The target is a four-helix bundle copper-binding protein from Algoriphagus. The site is a helical surface where small hydrophobic patches lie among acidic and basic side chains, and the binder is a nanobody. All structures and outcomes described here come from computation, so measurements at the bench could tell a different story.

Target sequence: MNDIIQLKSNLIDSCAKAMEDCMKCAESCQKILGMESCVKVCGRCIDACKDCIYAFETGAENRGELLVRCKEACEACVEVCGSQQHDHCQKCAESCRICLEECENMML

Starting nanobody: QVQLQESGGGLVQAGGSLRLSCAVSGIISGINIMYWYRQAPGKQRELVAIIFSLGDTIYADSAKGRFTISRDNTKNTVYLQMDNLKPEDTAVYYCNALRKGTHYWGQGTQVTVSS

Structure prediction before any mutation:
């Protein structure tokens, strides 16, 4: 059973996990020279995930737009952080990959 | 697997304050987001506030500036501090946790604000 309620719950849970891992990653990356791109994509992902969660929890009319923005932010995080050898970057990239997948599931 | 128990509701005069508690037990690992909802008689359940595992928060417009959601991870408890209460805040307040795609609900606590 893949009803809309379960898809929404899966999306929100993955966004919250991605938010957490991106926050930890950005904090760690700020202490490392040359990691500015990771800090940037993690920040975008945090904001996009937070907006997406609220939009779906409230049924906002622009939730489709925010879902696309969230998907794109997660894609950037997977690309940029996934290329880094640091554990916090790899963990963030994995959480964003899962969130990206849930965004796609919501889009059919 | 997750049990939620609300407490702290009651009768209070308009302008007053209440602090609701939500004790969380069972399998707590993997809970990344917690909520407070409320439902007034004859109305749909509505979101009041959200708190994330690292402490970030989101408030519904009706709650902004008057309500504060917080958590104490050592007690596995989420709180809703409600200040400057209005009769319109009268509702059953529900705690909710999202774990691995599943929502878990408490049974609710009644808040009644008299004028």
């Amino acid at each position: 059973m893949n009803d809309i309620i379960q898809l929404k719950s899966n999306l929100i849970d993955s966004c919250a996990k991605a938010m957490e891992d991106c926050m930890k990653c950005a904090e760690s990356c700020q202490k490392i020279l040359g990691m500015e791109s990771c800090v940037k994509v993690c920040g975008r992902c945090i904001d996009a995930c937070k907006d997406c969660i609220y939009a779906f929890e409230t049924g906002a009319e622009n939730r489709g737009e925010l879902l696309v923005r969230c998907k794109e932010a997660c894609e950037a995080c997977v690309e940029v952080c996934g290329s880094q050898q640091h554990d916090h970057c790899q963990k963030c990239a994995e959480s964003c990959r899962i969130c990206l997948e849930e965004c796609e599931n919501m889009m059919l | 697997q997750v049990q939620l128990q609300e407490s702290g509701g009651g009768l209070v005069q308009a302008g007053g304050s209440l602090r609701l508690s939500c004790a969380v037990s069972g399998i707590i690992s993997g809970i990344n987001i917690m909520y407070w909802y409320r439902q007034a008689p004859g109305k749909q359940r509505e979101l009041v506030a959200i708190i994330f595992s690292l402490g970030d928060t989101i408030y519904a417009d009706s709650a902004k500036g008057r309500f504060t959601i917080s958590r104490d991870n050592t007690k596995n408890t989420v709180y809703l501090q409600m200040d400057n209460l209005k009769p319109e805040d009268t509702a059953v307040y529900y705690c909710n946790a999202l774990r691995k795609g599943t929502h878990y609900w408490g049974q609710g606590t009644q808040v009644t604000v008299s004028s």

Residues are numbered sequentially along each chain, without an antibody numbering scheme. In the starting model, the nanobody's first binding loop, CDR1, lies over target Ala16 and Lys17. CDR2 covers target Met19, Glu20, Met23 and Lys24 and reaches across to Lys50, Ile53 and Tyr54, while CDR3 meets target Gln6, Ile12 and Asp13. Binder Tyr35 and Tyr37 hydrogen-bond to target Glu57, and framework Leu47 rests on target Tyr54. Each variant is made from, and compared with, the best design so far, called the parent sequence.

## Variant 1: Asn32Arg and Ile33Val

With Asn32Arg and Ile33Val in CDR1, predicted affinity is much higher. Like the asparagine before it, Arg32 lies against target Ala16 and Lys17, but its long, positively charged side chain also forms a salt bridge with target Glu20. The smaller Val33 only grazes target Ala16, and binder Lys100 loses a backbone hydrogen bond to target Asp13.

The new salt bridge plausibly outweighs both these losses and the nearby positive charge of target Lys17, although the effects of the two substitutions cannot be separated. Both enter the parent sequence.

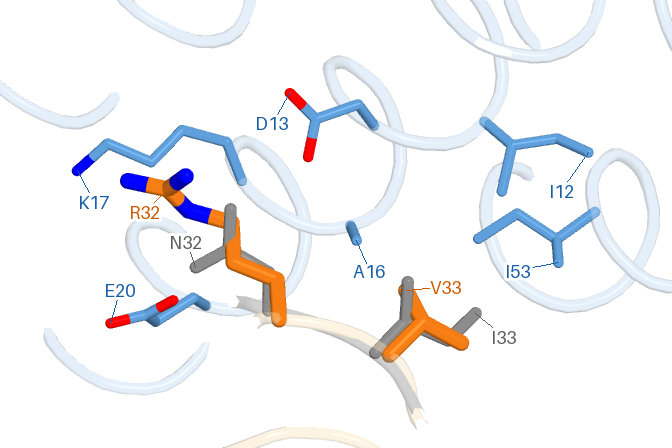
Asn32Arg and Ile33Val beside target Asp13, Ala16, Lys17 and Glu20, with old side chains in gray, new ones in orange and target residues in blue. Here and below, any dashes link polar atoms that lie close in one sampled model; the text counts only contacts that most of the models share.

## Variant 2: Leu54Ala

Leu54Ala, in CDR2, is expected to hurt. The leucine spans target Glu20, Met23 and Lys24, whereas alanine touches only target Met19. Even charged residues have hydrocarbon stems on which a leucine can rest, and a lone methyl group probably covers too little of that surface. New contacts from binder Phe52 to target Lys50 and from binder Asp56 to target Met19 do not make up the difference, so Leu54 stays.

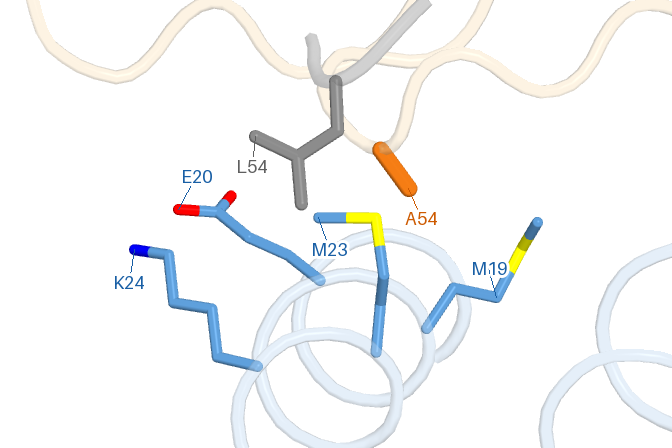
Leu54Ala with target Met19, Glu20, Met23 and Lys24.

## Variant 3: Ile50Phe

The CDR2 substitution Ile50Phe comes out far behind in the prediction. Ile50 makes only glancing contact with target Ile53 and Tyr54. The phenylalanine ring settles against both, and binder Lys100 regains its backbone hydrogen bond to target Asp13. These contacts do not explain the result, though the bulky ring may crowd its neighbors. More contact need not mean a better design, and the parent sequence keeps Ile50.

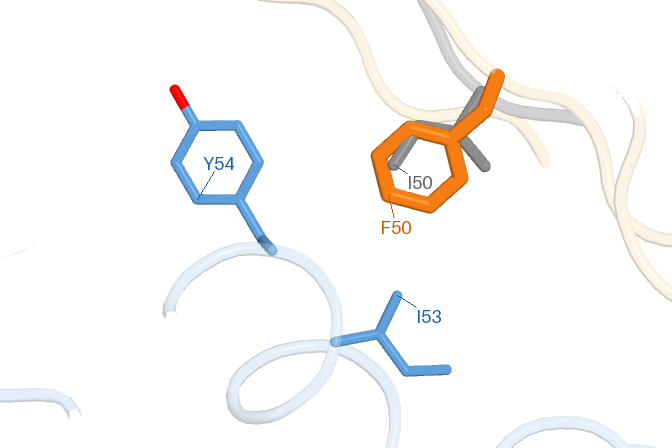
Ile50Phe next to target Ile53 and Tyr54.

## Variant 4: Gly101Ala

Gly101Ala, in CDR3, is predicted to be advantageous. Glycine offers just a backbone hydrogen bond to target Gln6. Alanine keeps that bond, adds another from its backbone to target Asp13, and nestles against target Ser9 and Asn10. Its methyl group seems to fit a shallow spot on the helix, and because alanine is less flexible than glycine, it may also steady the loop. Ala101 is carried forward.

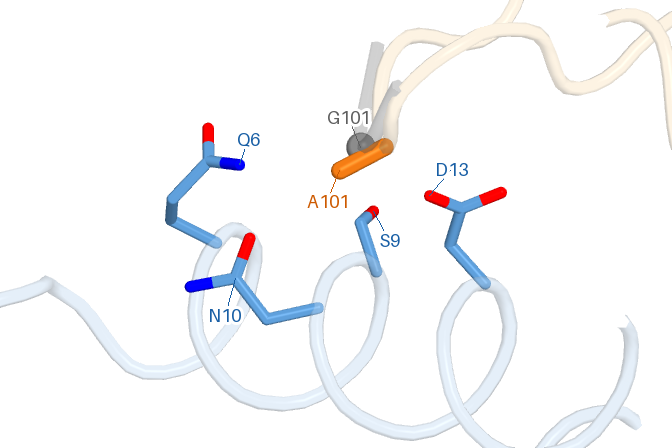
Gly101Ala among target Gln6, Ser9, Asn10 and Asp13.

## Variant 5: Tyr59Thr and Leu98Ile

Predicted affinity is lower when Tyr59Thr in CDR2 is paired with Leu98Ile in CDR3. Tyr59 brushes target Tyr54, while threonine makes no lasting contact. Leu98 lies on target Ile12 and Asp13, and isoleucine shifts to Ser9 and Ile12. Binder Arg32 also loses a salt bridge to target Asp13 that it makes in the current parent sequence, although CDR2 gains some packing.

Isoleucine branches closer to the backbone than leucine and may fit here less well, but either substitution could be responsible. Neither is kept.

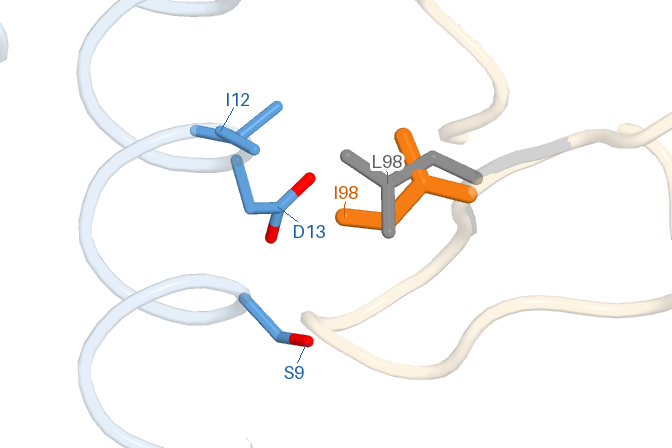
Leu98Ile with target Ser9, Ile12 and Asp13.

## Variant 6: Ile50Thr and Leu98Ser

Together, Ile50Thr in CDR2 and Leu98Ser in CDR3 are predicted to be severely damaging. In the parent sequence, Ile50 sits at the edge of target Ile53 and Tyr54, and Leu98 covers target Ile12 and Asp13. The variant cannot be placed reliably on the target, so there are no new contacts to interpret. Replacing two hydrophobic side chains with smaller polar ones may remove too much nonpolar surface. The parent sequence is unchanged.

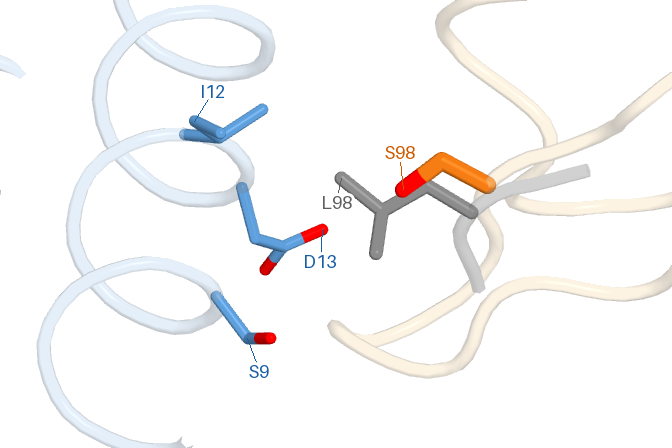
Leu98Ser shown with target Ser9, Ile12 and Asp13.

## Variant 7: Leu54Val and Asp56Glu

The CDR2 pair Leu54Val and Asp56Glu comes out behind in the prediction. Valine retains contact with target Glu20 and Met23 but trades Lys24 for Met19. Glu56 preserves the salt bridge to target Lys50 and also reaches Met19. Nearby, binder Ser53 loses its hydrogen bond to target Glu20. Both substitutions look conservative, yet together they may shift the loop enough to disturb a neighbor. Neither is adopted.

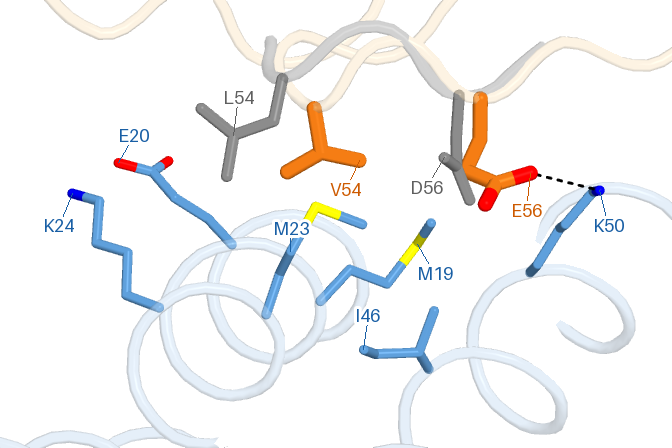
Leu54Val and Asp56Glu with target Met19, Glu20, Met23, Lys24 and Lys50.

## Variant 8: Arg32Asp and Tyr59His

Arg32Asp in CDR1, combined with Tyr59His in CDR2, is expected to hurt badly. In this parent sequence, Arg32 forms salt bridges with target Asp13 and Glu20 while lying across Ala16 and Lys17. Aspartate gives up those interactions and puts a negative charge near both acids. His59, like the tyrosine it replaces, only skims target Tyr54. Charge reversal is therefore the likelier cause, though it is not tested alone. Both substitutions are dropped.

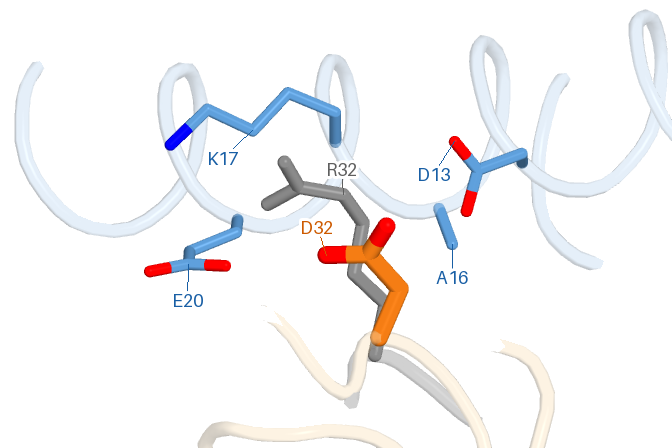
Arg32Asp beside target Asp13, Ala16, Lys17 and Glu20.

## Variant 9: His103Tyr

His103Tyr, in CDR3, comes out ahead in the prediction. Histidine scarcely reaches target Ser9 and Glu57. The longer tyrosine lies against target Lys8, Ser9 and Glu57 and hydrogen-bonds to Glu57, which suggests that this spot suits a ring with a polar tip.

Elsewhere, binder Leu47 gains contact with target Thr58, and binder Asp56 with target Met19. A backbone hydrogen bond from binder Ala101 moves from target Gln6 to Ser9. Tyr103 joins the parent sequence.

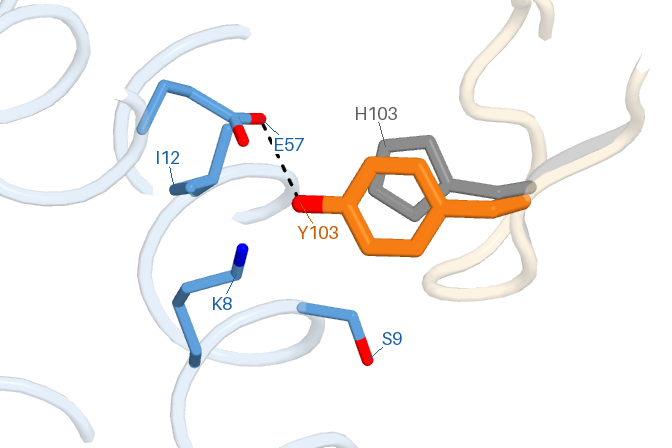
His103Tyr with target Lys8, Ser9, Ile12 and Glu57.

## Variant 10: Leu54Tyr and Tyr103Ala

Predicted affinity is much lower with Leu54Tyr in CDR2 and Tyr103Ala in CDR3. The tyrosine at binder position 54 touches target Met23 but loses the leucine's contacts with Glu20 and Lys24. Ala103 has no stable contact, forfeiting the ring's packing and its hydrogen bond to target Glu57. The backbone bond from binder Ala101 also reverts from target Ser9 to Gln6. Two separate patches lose contact at once, and both may contribute. The parent sequence stands.

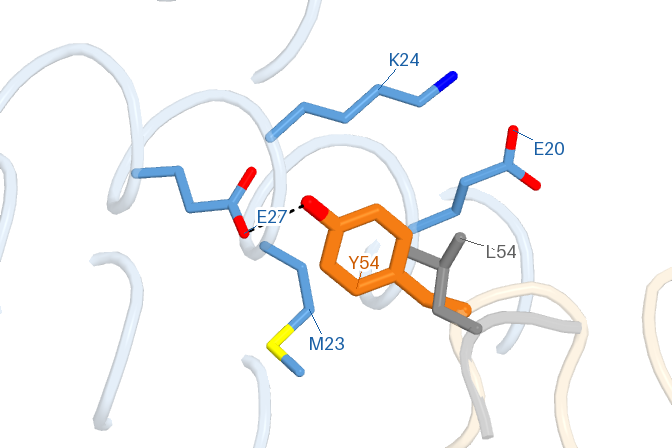
Leu54Tyr near target Glu20, Met23, Lys24 and Glu27.

## Variant 11: Ile58Asn

Ile58Asn, in CDR2, is predicted to be tolerated, with little change either way. Asparagine rests on target Lys50 and Tyr54, as isoleucine does. Binder Thr57 gains a backbone hydrogen bond to target Lys50, and binder Ile50 gains packing against target Tyr54. Position 58 may not need a hydrophobic side chain, or the new contacts may offset its loss. With no clear gain, Ile58 remains.

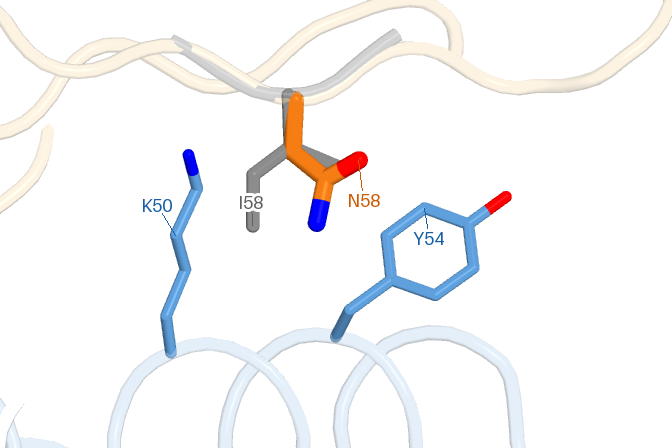
Ile58Asn alongside target Lys50 and Tyr54.

## Variant 12: Leu98Val

The CDR3 substitution Leu98Val is predicted to be damaging. Leucine sits firmly against target Ile12 and Asp13, whereas valine, one carbon smaller, hardly reaches either. Added contact between binder Ile50 and target Tyr54 does not compensate. Because position 98 changes alone here, this is direct evidence that leucine matters in the prediction, probably through its reach and shape. Leu98 is retained.

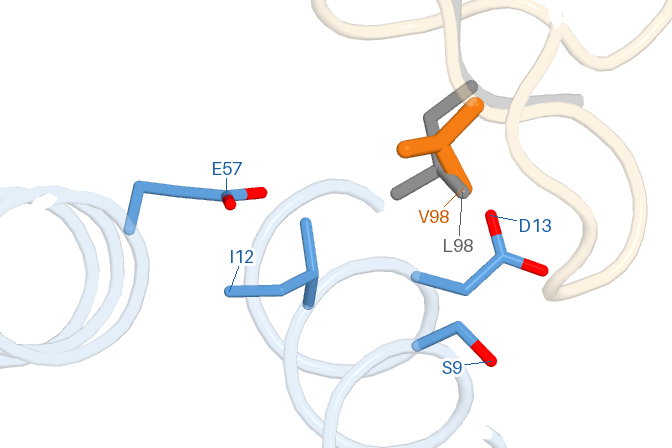
Leu98Val with target Ser9, Ile12, Asp13 and Glu57.

## Variant 13: Asp56Asn

Asp56Asn, in CDR2, leaves predicted affinity about the same. Aspartate touches target Met19 and forms a salt bridge with target Lys50. The neutral asparagine loses that bridge but contacts both target Met19 and Met23. A surface salt bridge can be worth little because its charges also interact well with water, and the added packing may cover any cost. The parent sequence keeps Asp56.

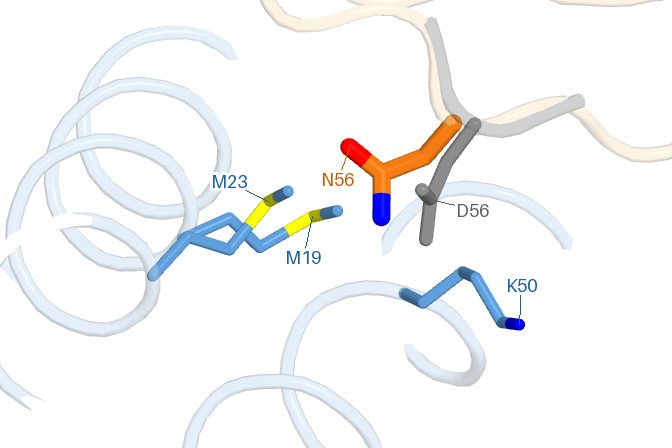
Asp56Asn among target Met19, Met23 and Lys50.

## Variant 14: Leu98Phe and Lys100Tyr

Leu98Phe and Lys100Tyr, both in CDR3, come out far behind in the prediction. Phenylalanine keeps the contacts with target Ile12 and Asp13 and adds Ser9, while Tyr100, like lysine, only grazes Asp13. The visible losses lie elsewhere. Hydrogen bonds disappear between binder Ser53 and target Glu20 and between binder Ala101 and target Ser9, and binder Asp56 leaves target Met19. The larger side chains may alter how the whole nanobody sits. Neither is carried forward.

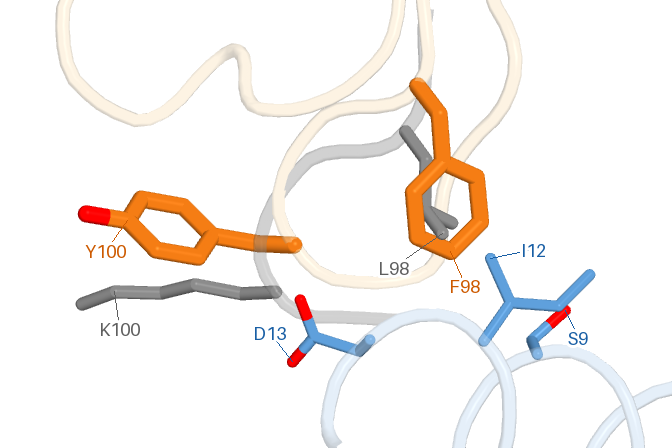
Leu98Phe and Lys100Tyr with target Ser9, Ile12 and Asp13.

## Variant 15: Leu98Phe and Ala101Asn

Pairing Leu98Phe with Ala101Asn in CDR3 is expected to hurt. Phe98 again covers target Ser9, Ile12 and Asp13. Asn101 touches target Ser9 but lacks the alanine's contact with Asn10 and its backbone hydrogen bonds to Ser9 and Asp13. Binder Tyr103 loses target Lys8, and binder Ser53 again loses its bond to target Glu20. That loss in both Phe98 variants hints that the ring displaces the binder, though neither variant isolates it. The pair is set aside.

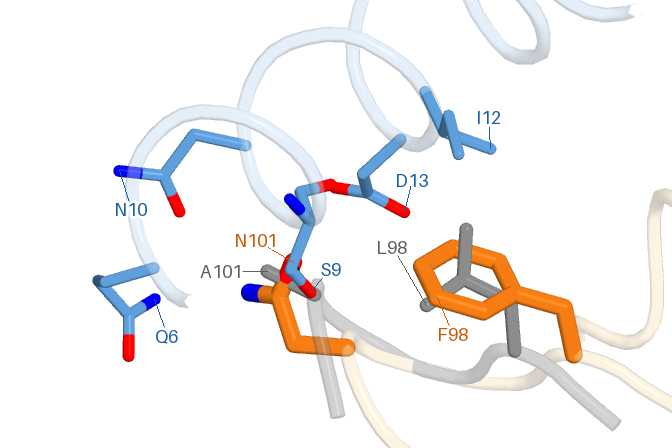
Ala101Asn and Leu98Phe with target Gln6, Ser9, Asn10, Ile12 and Asp13.

## Variant 16: Phe52Asp

Phe52Asp, in CDR2, is predicted to be highly damaging. The phenylalanine ring covers a largely nonpolar patch formed by target Met19, Lys50 and Ile53. Aspartate abandons it and hydrogen-bonds to target Tyr54. Some new contacts appear elsewhere, but binder Leu47 loses target Tyr54 and Thr58, and binder Leu54 loses target Glu20. A small charged group is probably a poor replacement for a ring that shields hydrophobic surface from water. Phe52 stays.

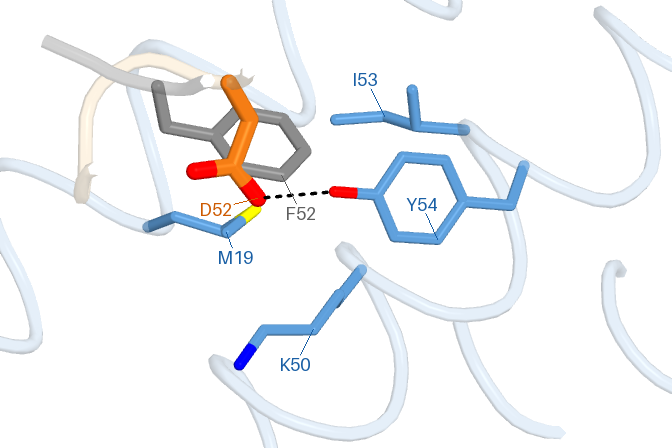
Phe52Asp with target Met19, Lys50, Ile53 and Tyr54.

## The resulting design

The best design overall is variant 9, which carries Asn32Arg, Ile33Val, Gly101Ala and His103Tyr. It comes out far ahead of the starting nanobody in the prediction, and its interface is modeled with confidence.

Final sequence: QVQLQESGGGLVQAGGSLRLSCAVSGIISGIRVMYWYRQAPGKQRELVAIIFSLGDTIYADSAKGRFTISRDNTKNTVYLQMDNLKPEDTAVYYCNALRKATYYWGQGTQVTVSS

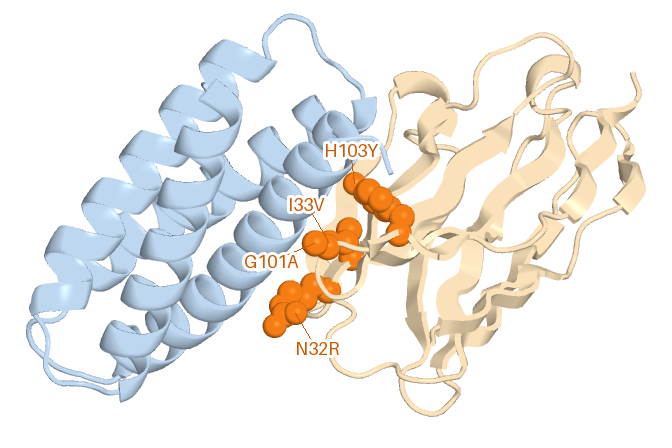
The whole final complex, with the target in pale blue, the binder in pale orange and the side chains that differ from the start as orange spheres.

## What this target wants from a binder

The predictions favor hydrophobic side chains of well-matched size at three binder positions: Phe52 on target Met19, Lys50 and Ile53; Leu54 across target Glu20, Met23 and Lys24; and Leu98 on target Ile12 and Asp13. In CDR3 they also favor a small alanine at 101, with its backbone bonded to the target helix, and a tyrosine at 103 that reaches target Glu57. A long, positive side chain at binder position 32 appears to suit target Glu20, although that position never changes alone.

Binder Tyr35 and Ser53 supply hydrogen bonds and Leu47 adds packing, but none is tested by substitution. Binder positions 56 and 58 look more forgiving, since each accepts asparagine.

The predictions disfavor shortening binder Leu54 or Leu98, replacing Phe52 with an acid, and enlarging Ile50 to phenylalanine. Paired substitutions also argue, less directly, against a negative charge at 32, aromatic rings at 54 or 98, and the loss of the ring at 103.